# Reshaping a minibinder against a DUF86 protein

The target is a DUF86 domain-containing protein from a Latescibacteria bacterium: MVQVKELDRISSAIGDIERFFDDMSRMRICEEVSEEDLKGFYAASMVLLAVINRAIDLANEVILLYGWEEPFSYAEAFRVLERQEVIDKDLCRRLVVLVRLRNFLSHEYHRATERDIRQACELIGSVREFVAAVEDWIKRYGGQ

The starting binder is a helical miniprotein of 64 residues: MTDAERYRELAEEVARESPRVAAAILVKHLADDRSPEGERLRREGERVLAQVTPRQRRLLVEVA

Folding the sequences together gives this model.
């Protein structure tokens, strides 16, 4: 039986991720990444961080909804979901790389390079795949 | 008890935790209710769900 608060939070996280991807498209984030475009560089960093953070939130809400083992780390949240078969191994691997980039962007942002941002941009579509996997899972196992 | 009465009571209880989930319950379970009360409750649910994205709405209604 799906719990009301967790379903609400899951729906909200999906909506926020959707809006951030819309923002990325409208602002042309990730189309051209250069440290010389300082405004664009920081905008990309902020939006990418926001998307990755909400993906982590979504993973944790799914874990809570199904009563699975609480993860010790952001990366472990995705590994729990892979062990439960919500996501496959390849998707999990890409999401864990995004967590590493997120940690770097959040704590070491003065050392972030256009290479780091470009890598996050190349992998950020994995969050769309993650959202789809969560939606499919909940539709199969969350109905009453 | 009518379906409209039953789902109104359920939605009132659920709304304490999530007005959006409560709205989805009304929209899903009263979709075919032709009574004036059922139609009113469905419209109220749709008004609440108008504030979320179409993707959010579809997930909530499907699962509710």
């Amino acid at each position: 039986m799906v719990q009301v608060k967790e379903l609400d939070r899951i729906s909200s996280a999906i909506g926020d991720i959707e809006r951030f991807f819309d923002d990325m498209s409208r602002m042309r984030i990730c189309e051209e990444v250069s440290e010389e475009d300082l405004k664009g560089f920081y905008a990309a960093s902020m939006v990418l961080l926001a998307v990755i953070n909400r993906a982590i939130d979504l993973a944790n809400e799914v874990i809570l909804l199904y009563g699975w083992e609480e993860p010790f780390s952001y990366a472990e949240a995705f590994r729990v979901l892979e062990r439960q078969e919500v996501i496959d191994k390849d998707l999990c691997r890409r999401l864990v790389v995004l967590v590493r980039l997120r940690n770097f962007l959040s704590h070491e942002y003065h050392r972030a390079t256009e290479r780091d941002i470009r890598q996050a941009c190349e992998l950020i579509g994995s969050v769309r795949e993650f959202v789809a996997a969560v939606e499919d899972w909940i539709k199969r196992y969350g109905g009453q | 008890m009518t379906d409209a009465e039953r789902y109104r009571e359920l939605a009132e209880e659920v709304a304490r935790e999530s007005p959006r989930v409560a709205a989805a319950i009304l929209v899903k379970h009263l979709a075919d209710d032709r009574s004036p009360e059922g139609e009113r409750l469905r419209r109220e649910g749709e008004r609440v769900l108008a504030q979320v994205t179409p993707r959010q709405r579809r997930l909530l209604v499907e699962v509710a």

The site is mostly helical, spanning target residues Val4 to Glu18 and Glu135 to Gly142. The binder's Val21, Leu60 and Val63 gather around target Leu7, while its Arg20 and Arg55 form salt bridges with target Asp8 and Glu135, respectively. All structures and binding outcomes here are computed, and none is measured.

Every mutation is in the binder, and each design starts from the best design so far.

## Design 1: L59D, L60V

The L59D/L60V variant is predicted to lose much of its affinity, so the starting design stands. In the binder's fourth helix, Leu59 rests against target Lys139, and Leu60 against target Leu7 and Ser11. The variant cannot be placed reliably. Adding a charge and shortening its neighbour probably spoils this hydrophobic face, though either could be responsible.

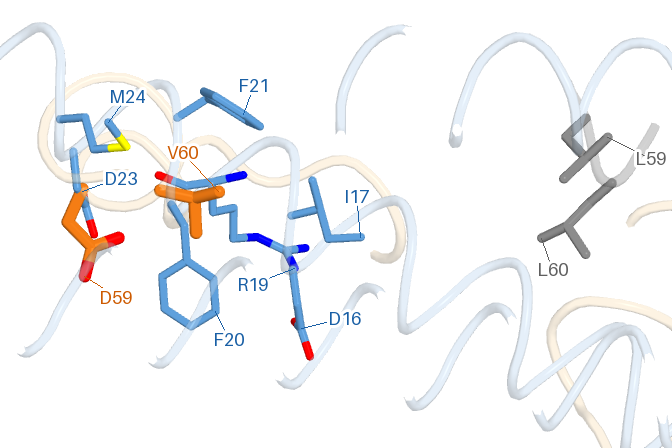
L59D and L60V on the earlier pose, with target Asp16, Arg19 and Phe20; old side chains are gray, new ones orange and target residues blue. Each close-up shows one of several predicted models, with close polar atoms joined by dashes; the discussion ignores those that don't recur across predictions.

## Design 2: E9A, T53S

With E9A and T53S, the modelled complex is tighter, and both mutations carry forward. Binder position 9 makes no lasting target contact before or after. Ser53 keeps the threonine's hydrogen bond to target Glu18 but gives up its packing there. These contacts do not explain the gain, although alanine may favor the first helix.

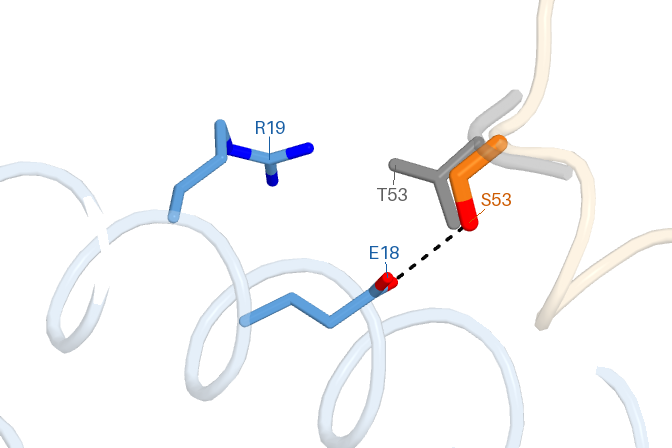
T53S beside target Glu18 and Arg19.

## Design 3: L10F, S18A, V21T, L60F

In this binder, L10F, S18A, V21T and L60F sharply reduce predicted binding and are dropped. Binder Leu10 lies against target Met1, Ser18 hydrogen-bonds to target Asp8, and Val21 nestles among target Val4, Leu7 and Asp8. No convincing complex emerges. The missing serine hydroxyl, a polar threonine at 21 or crowding by either phenylalanine could each contribute.

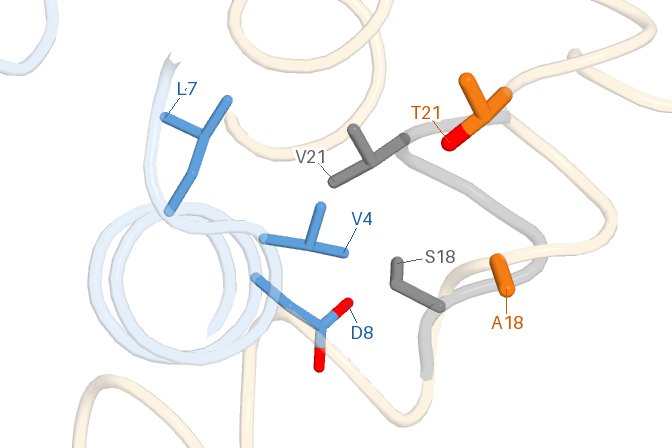
V21T and S18A on the earlier pose, with target Val4, Leu7 and Asp8.

## Design 4: R20E, V21L, Q56E, V63I

The binder receives R20E, V21L, Q56E and V63I. Computed binding declines steeply, and none is kept. The variant's placement is uncertain, but Glu20 would face target Asp8, turning a salt bridge into likely repulsion. Glu56 lacks the amide donor suited to the backbone of target Ser11, and the other mutations reshape the side chains around target Leu7.

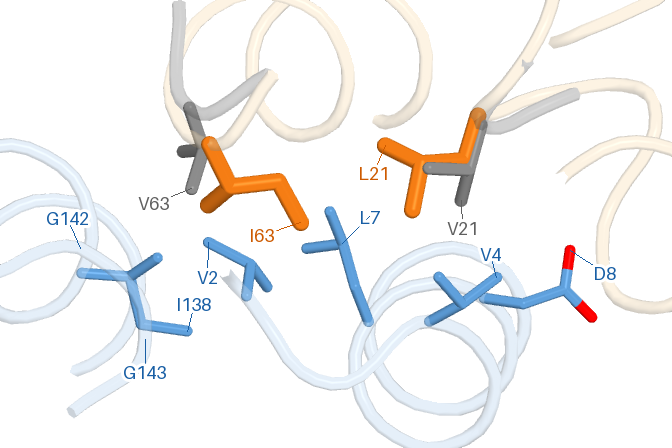
V63I and V21L on the earlier pose, with target Val4, Leu7 and Ile138.

## Design 5: R20L, L59V

Carrying R20L and L59V, the binder is expected to bind far more readily, and this becomes the best design so far. Leu20 gives up the salt bridge to target Asp8 and only grazes target Ser11. Val59 exchanges target Lys139 for Ile14 and Glu135.

Nearby, binder Gln56 gains packing against target Ile14 and a hydrogen bond to Ser11, while binder Arg55 shifts its packing from target Glu18 to Val131. The shorter valine may let the fourth helix seat better, but its effect is not separated from that of R20L.

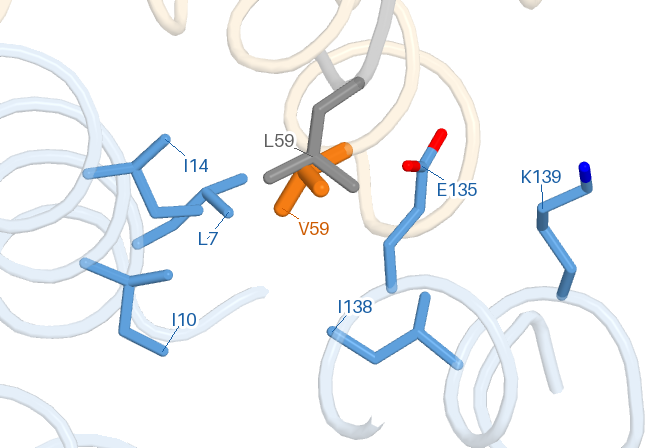
L59V among target Ile14, Glu135, Ile138 and Lys139.

## Design 6: V21I, R55F

For V21I with R55F, predicted binding is much lower, and the pair is discarded. Binder Arg55 lays its chain along target Ile14 and Val131 and pairs its charge with target Glu135. Phenylalanine cannot make that salt bridge, and isoleucine may crowd target Val4 and Leu7. Without a dependable complex, both explanations remain tentative.

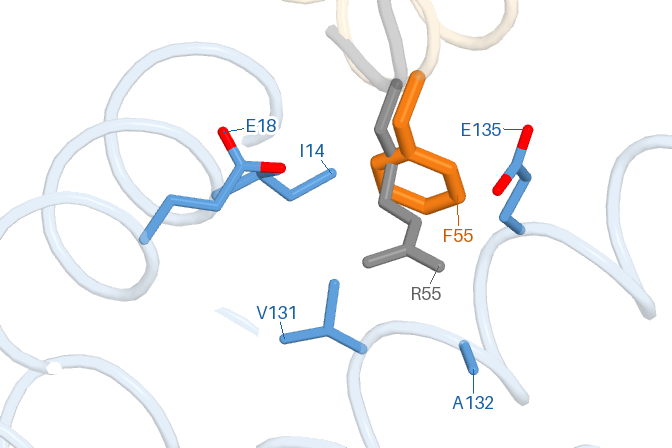
R55F on the earlier pose, with target Ile14, Val131 and Glu135.

## Design 7: V21W, R58K

The V21W/R58K variant is predicted to lose a great deal of affinity and is set aside. It finds no well-defined position on the target. An indole is probably too large for the space Val21 fills beside target Val4, Leu7 and Asp8. Lysine keeps the charge of binder Arg58, though it may not reproduce the salt bridge to target Glu135.

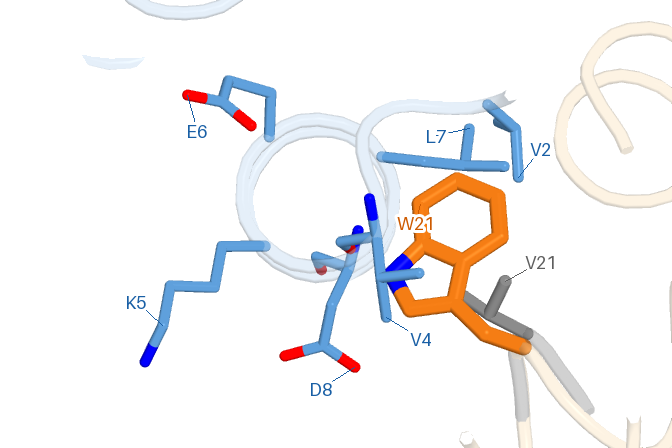
V21W on the earlier pose, with target Val4, Leu7 and Asp8.

## Design 8: V21A, Q56E, V63M, A64H

With V21A, Q56E, V63M and A64H, the modelled complex is much weaker, and nothing carries forward. Binder Val63 fits against target Leu7, Leu65 and Ile138, while binder Ala64 just brushes target Val2 and Leu7. Larger residues may fit poorly there, Ala21 may leave a gap, and Glu56 loses a hydrogen-bond donor. The variant's own contacts are unresolved.

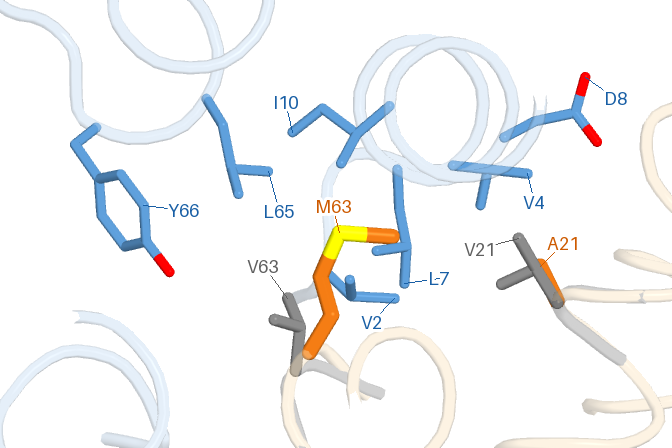
V63M and V21A on the earlier pose, with target Val4, Leu7 and Leu65.

## Design 9: V59L, E62A

Here V59L and E62A reduce predicted binding, so neither stays. The restored Leu59 contacts target Ile138 and Lys139 instead of Ile14 and Glu135. Binder Arg55 and Gln56 both lose target Ile14, and Arg55 trades target Val131 for Glu18.

This largely reverses the rearrangement in design 5, supporting the idea that valine seats the helix better. However, Ala62 also sheds the glutamate's packing against target Ile138, Lys139 and Gly143, so the blame may be shared.

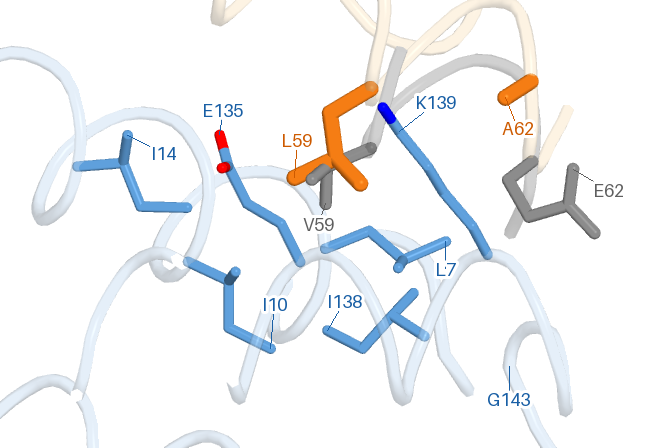
V59L and E62A with target Ile14, Ile138 and Lys139.

## Design 10: E17R, V21L

The mutations are E17R and V21L. The computed outcome is a large decline in binding, and both are dropped. Binder Glu17 lies against target Val4 and forms a salt bridge with target Lys5, which arginine would probably repel. Leucine also adds bulk at binder position 21. The complex is too uncertain to show which matters more.

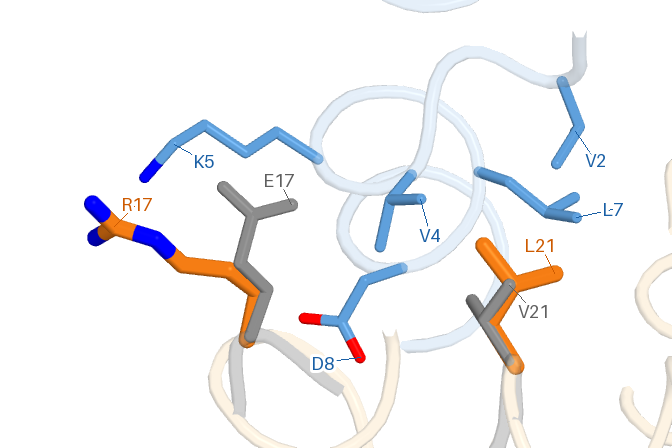
E17R and V21L on the earlier pose, with target Val4, Lys5 and Leu7.

## Design 11: Q56R, L60F

With Q56R and L60F, the binder is expected to bind far less readily, leaving design 5 in place. Binder Gln56 hydrogen-bonds to target Ser11 and lies over Ile14 and Gly15, where the absent side chain allows a close approach. A long arginine there, or a ring at binder position 60, could hold the helices apart, though no reliable arrangement is found.

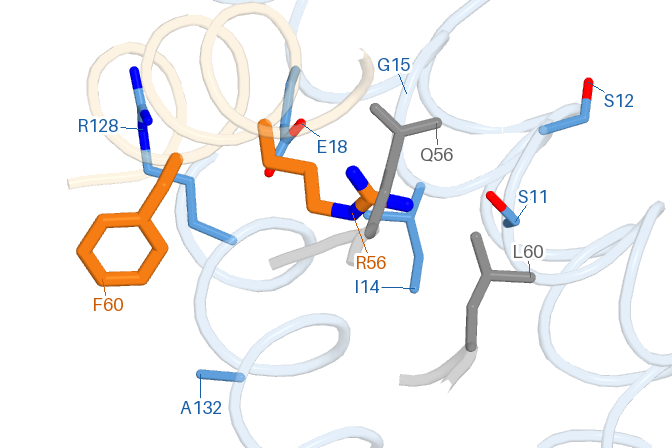
Q56R and L60F on the earlier pose, with target Ser11, Ile14 and Gly15.

## Design 12: Q56M, A64M

For Q56M with A64M, modelled binding is much lower, and neither is retained. Methionine is roughly the size of glutamine but cannot replace its hydrogen bonds to target Ser11. That suggests filling the space is insufficient, although the variant has no settled placement and the larger terminal residue could also interfere.

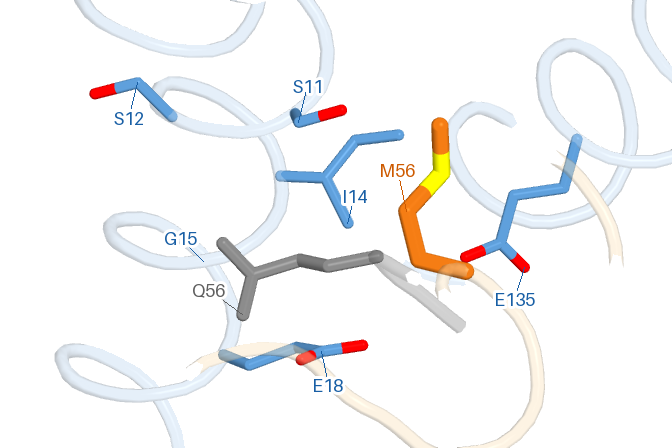
Q56M with target Ser11, Ile14 and Gly15.

## Design 13: L20I, R55L, Q56L, L60I

The L20I/R55L/Q56L/L60I variant is predicted to suffer a large loss of affinity and is discarded. The new leucines can supply neither the salt bridge to target Glu135 nor the hydrogen bonds to target Ser11. Losing these directional contacts may explain why no clear binding mode appears, but the β-branched isoleucines could also disturb packing.

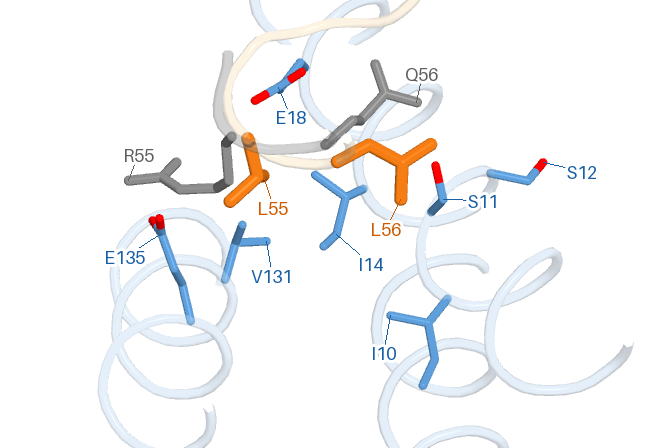
Q56L and R55L on the earlier pose, with target Ser11, Ile14 and Glu135.

## Design 14: S18Y, E62M

With S18Y and E62M, the modelled complex is about as tight as before, so design 5 remains the best design so far. Tyr18 exchanges a hydrogen bond to target Asp8 for broader packing across Val4, Lys5 and Asp8. Met62 retains target Ile138 and Lys139 but loses Gly143.

Binder Arg55 gains a salt bridge to target Glu18 while losing its packing against Glu135, and binder Glu17 no longer rests against target Lys5. The gains and losses apparently balance.

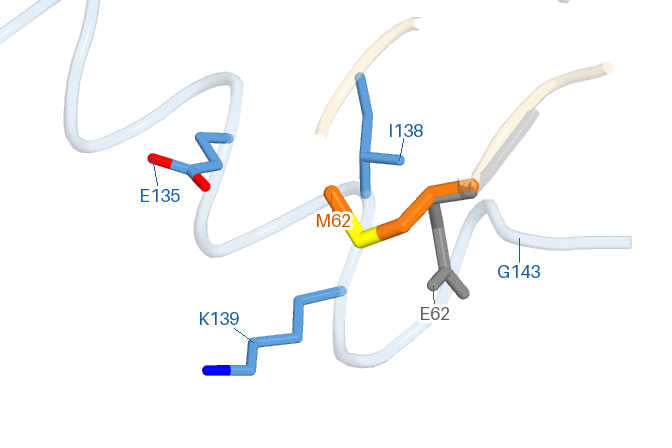
E62M with target Ile138, Lys139 and Gly143.

## Design 15: V14A, L20R, R58N, E62Y

Together, V14A, L20R, R58N and E62Y boost predicted binding, and all carry forward. Ala14 still meets target Val4. Arg20 skims target Asp8, Ser11 and Ser12 without recovering its original salt bridge. Asn58 replaces a salt bridge to target Glu135 with a hydrogen bond, and Tyr62 keeps target Ile138 and Lys139 while releasing Gly143.

Binder Gln56 now hydrogen-bonds to target Ser11 only at the backbone. The tyrosine ring may cover its nonpolar neighbours better than glutamate does, but the contacts offer no clear cause for the improvement.

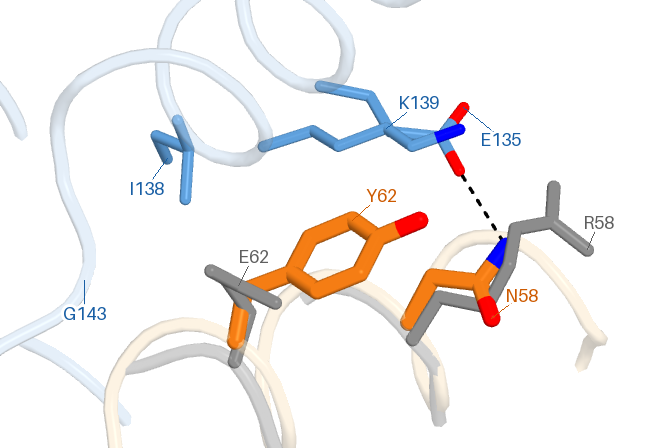
E62Y and R58N with target Glu135, Ile138 and Lys139.

## Design 16: R20I, A64F

The binder takes R20I and A64F. Computed binding falls steeply, and design 15 stands. Ile20 makes no persistent target contact, while Phe64 presses against target Leu7, which alanine only brushes. Binder Gln56 regains a hydrogen bond to target Ser11, and binder Val63 adds a main-chain hydrogen bond with target Gly143. These mostly look like gains, so the contacts leave the decline unexplained.

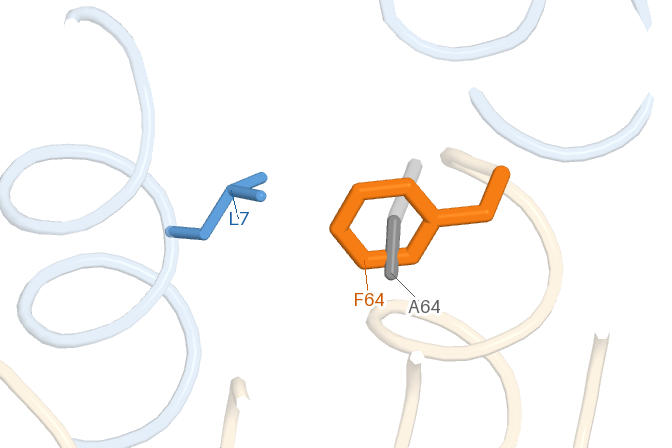
A64F beside target Leu7.

## Design 17: Q56L, L60M

Bearing Q56L and L60M, the binder is expected to bind much less readily, and both are rejected. Leu56 cannot make glutamine's hydrogen bond to the backbone of target Ser11, and flexible methionine may fit target Leu7 and Ser11 less snugly than binder Leu60. No trustworthy complex is available to distinguish these effects.

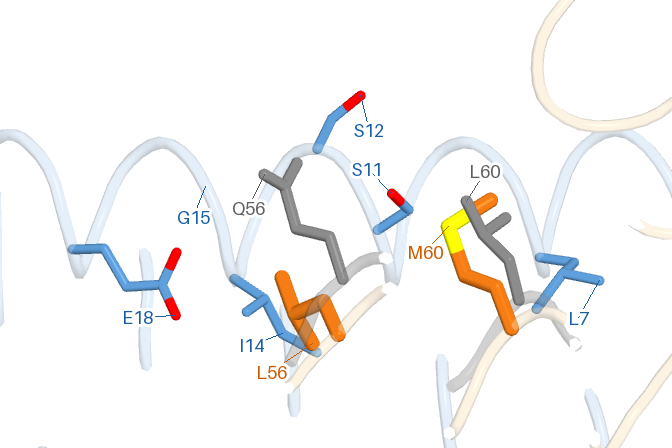
Q56L and L60M on the earlier pose, with target Leu7, Ser11 and Ile14.

## Design 18: E17Q, L60A

For E17Q with L60A, predicted binding is far lower, and the best design so far is unchanged. Gln17 removes a negative charge beside target Lys5, while Ala60 removes most of a side chain covering target Leu7 and Ser11. A hole in the middle of the interface is a plausible cause, though the variant's position is undetermined.

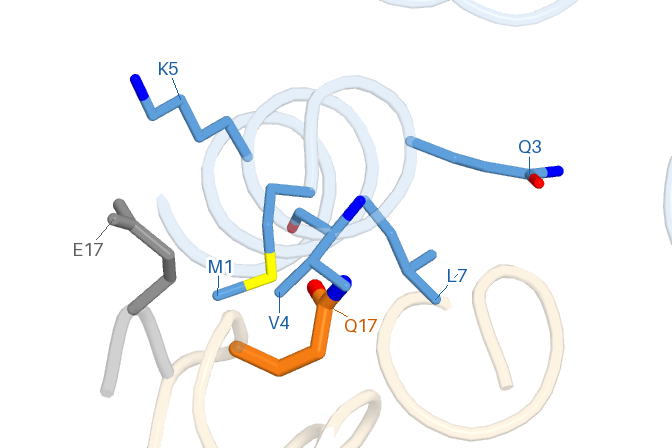
E17Q on the earlier pose, with target Val4 and Lys5.

## Design 19: R16K, V59R

The R16K/V59R variant is predicted to lose much of its affinity and is not kept. Binder Arg16 has no regular target partner, so suspicion falls on position 59, where valine tucks against target Ile14 and Glu135. Arginine could in principle pair with that glutamate, but is probably too bulky here, and the variant docks in no definite way.

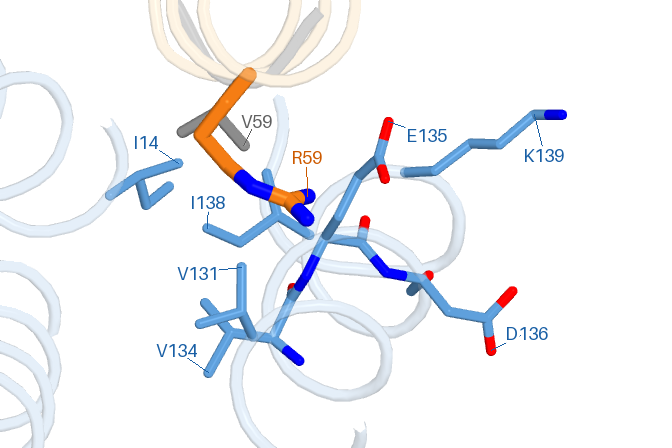
V59R on the earlier pose, with target Ile14, Glu135 and Ile138.

## The final design

The best overall is design 15: MTDAERYRALAEEAARESPRVAAAILVKHLADDRSPEGERLRREGERVLAQVSPRQRNVLVYVA

It differs from the start by E9A, V14A, T53S, R58N, L59V and E62Y, with position 20 back at arginine. Its interface is confidently modelled, and its predicted binding is far better than the starting design's.

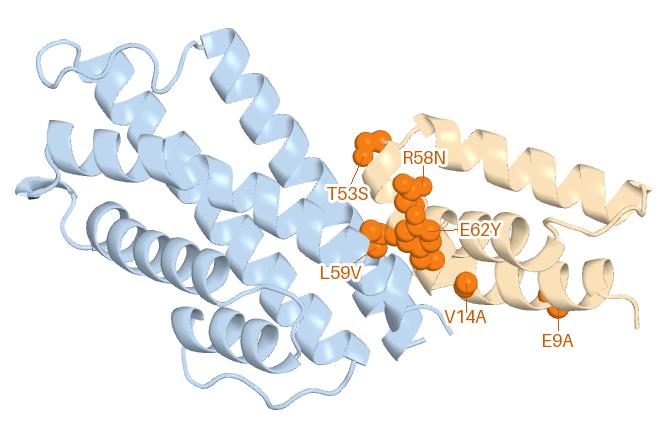
The final complex, with the target pale blue, the binder pale orange and side chains that differ from the start as orange spheres.

## What this target wants

The predictions favor compact aliphatic side chains around target Leu7, supplied by binder Val21, Leu60 and Val63, and a small hydrophobe such as Val59 against target Ile14. Beside these, they favor the amide of Gln56 at target Ser11 and the long, charged Arg55 across target Ile14, Val131 and Glu135. Every design altering binder position 21, 55, 56, 60 or 63 fares far worse, although none tests a mutation alone.

At the rim, the favored design keeps acidic Glu17 near target Lys5 and a hydroxyl at position 53 for target Glu18. There is more latitude at binder positions 18, 58 and 62, where serine or tyrosine, arginine or asparagine, and a sizeable side chain reaching target Ile138 and Lys139 are respectively tolerated.

The predictions argue against resizing binder residues 21 and 60, placing a charge at 59, removing the amide at 56, enlarging Ala64, or facing target Lys5 and Asp8 with like charges. Extra contacts alone do not guarantee better predicted binding.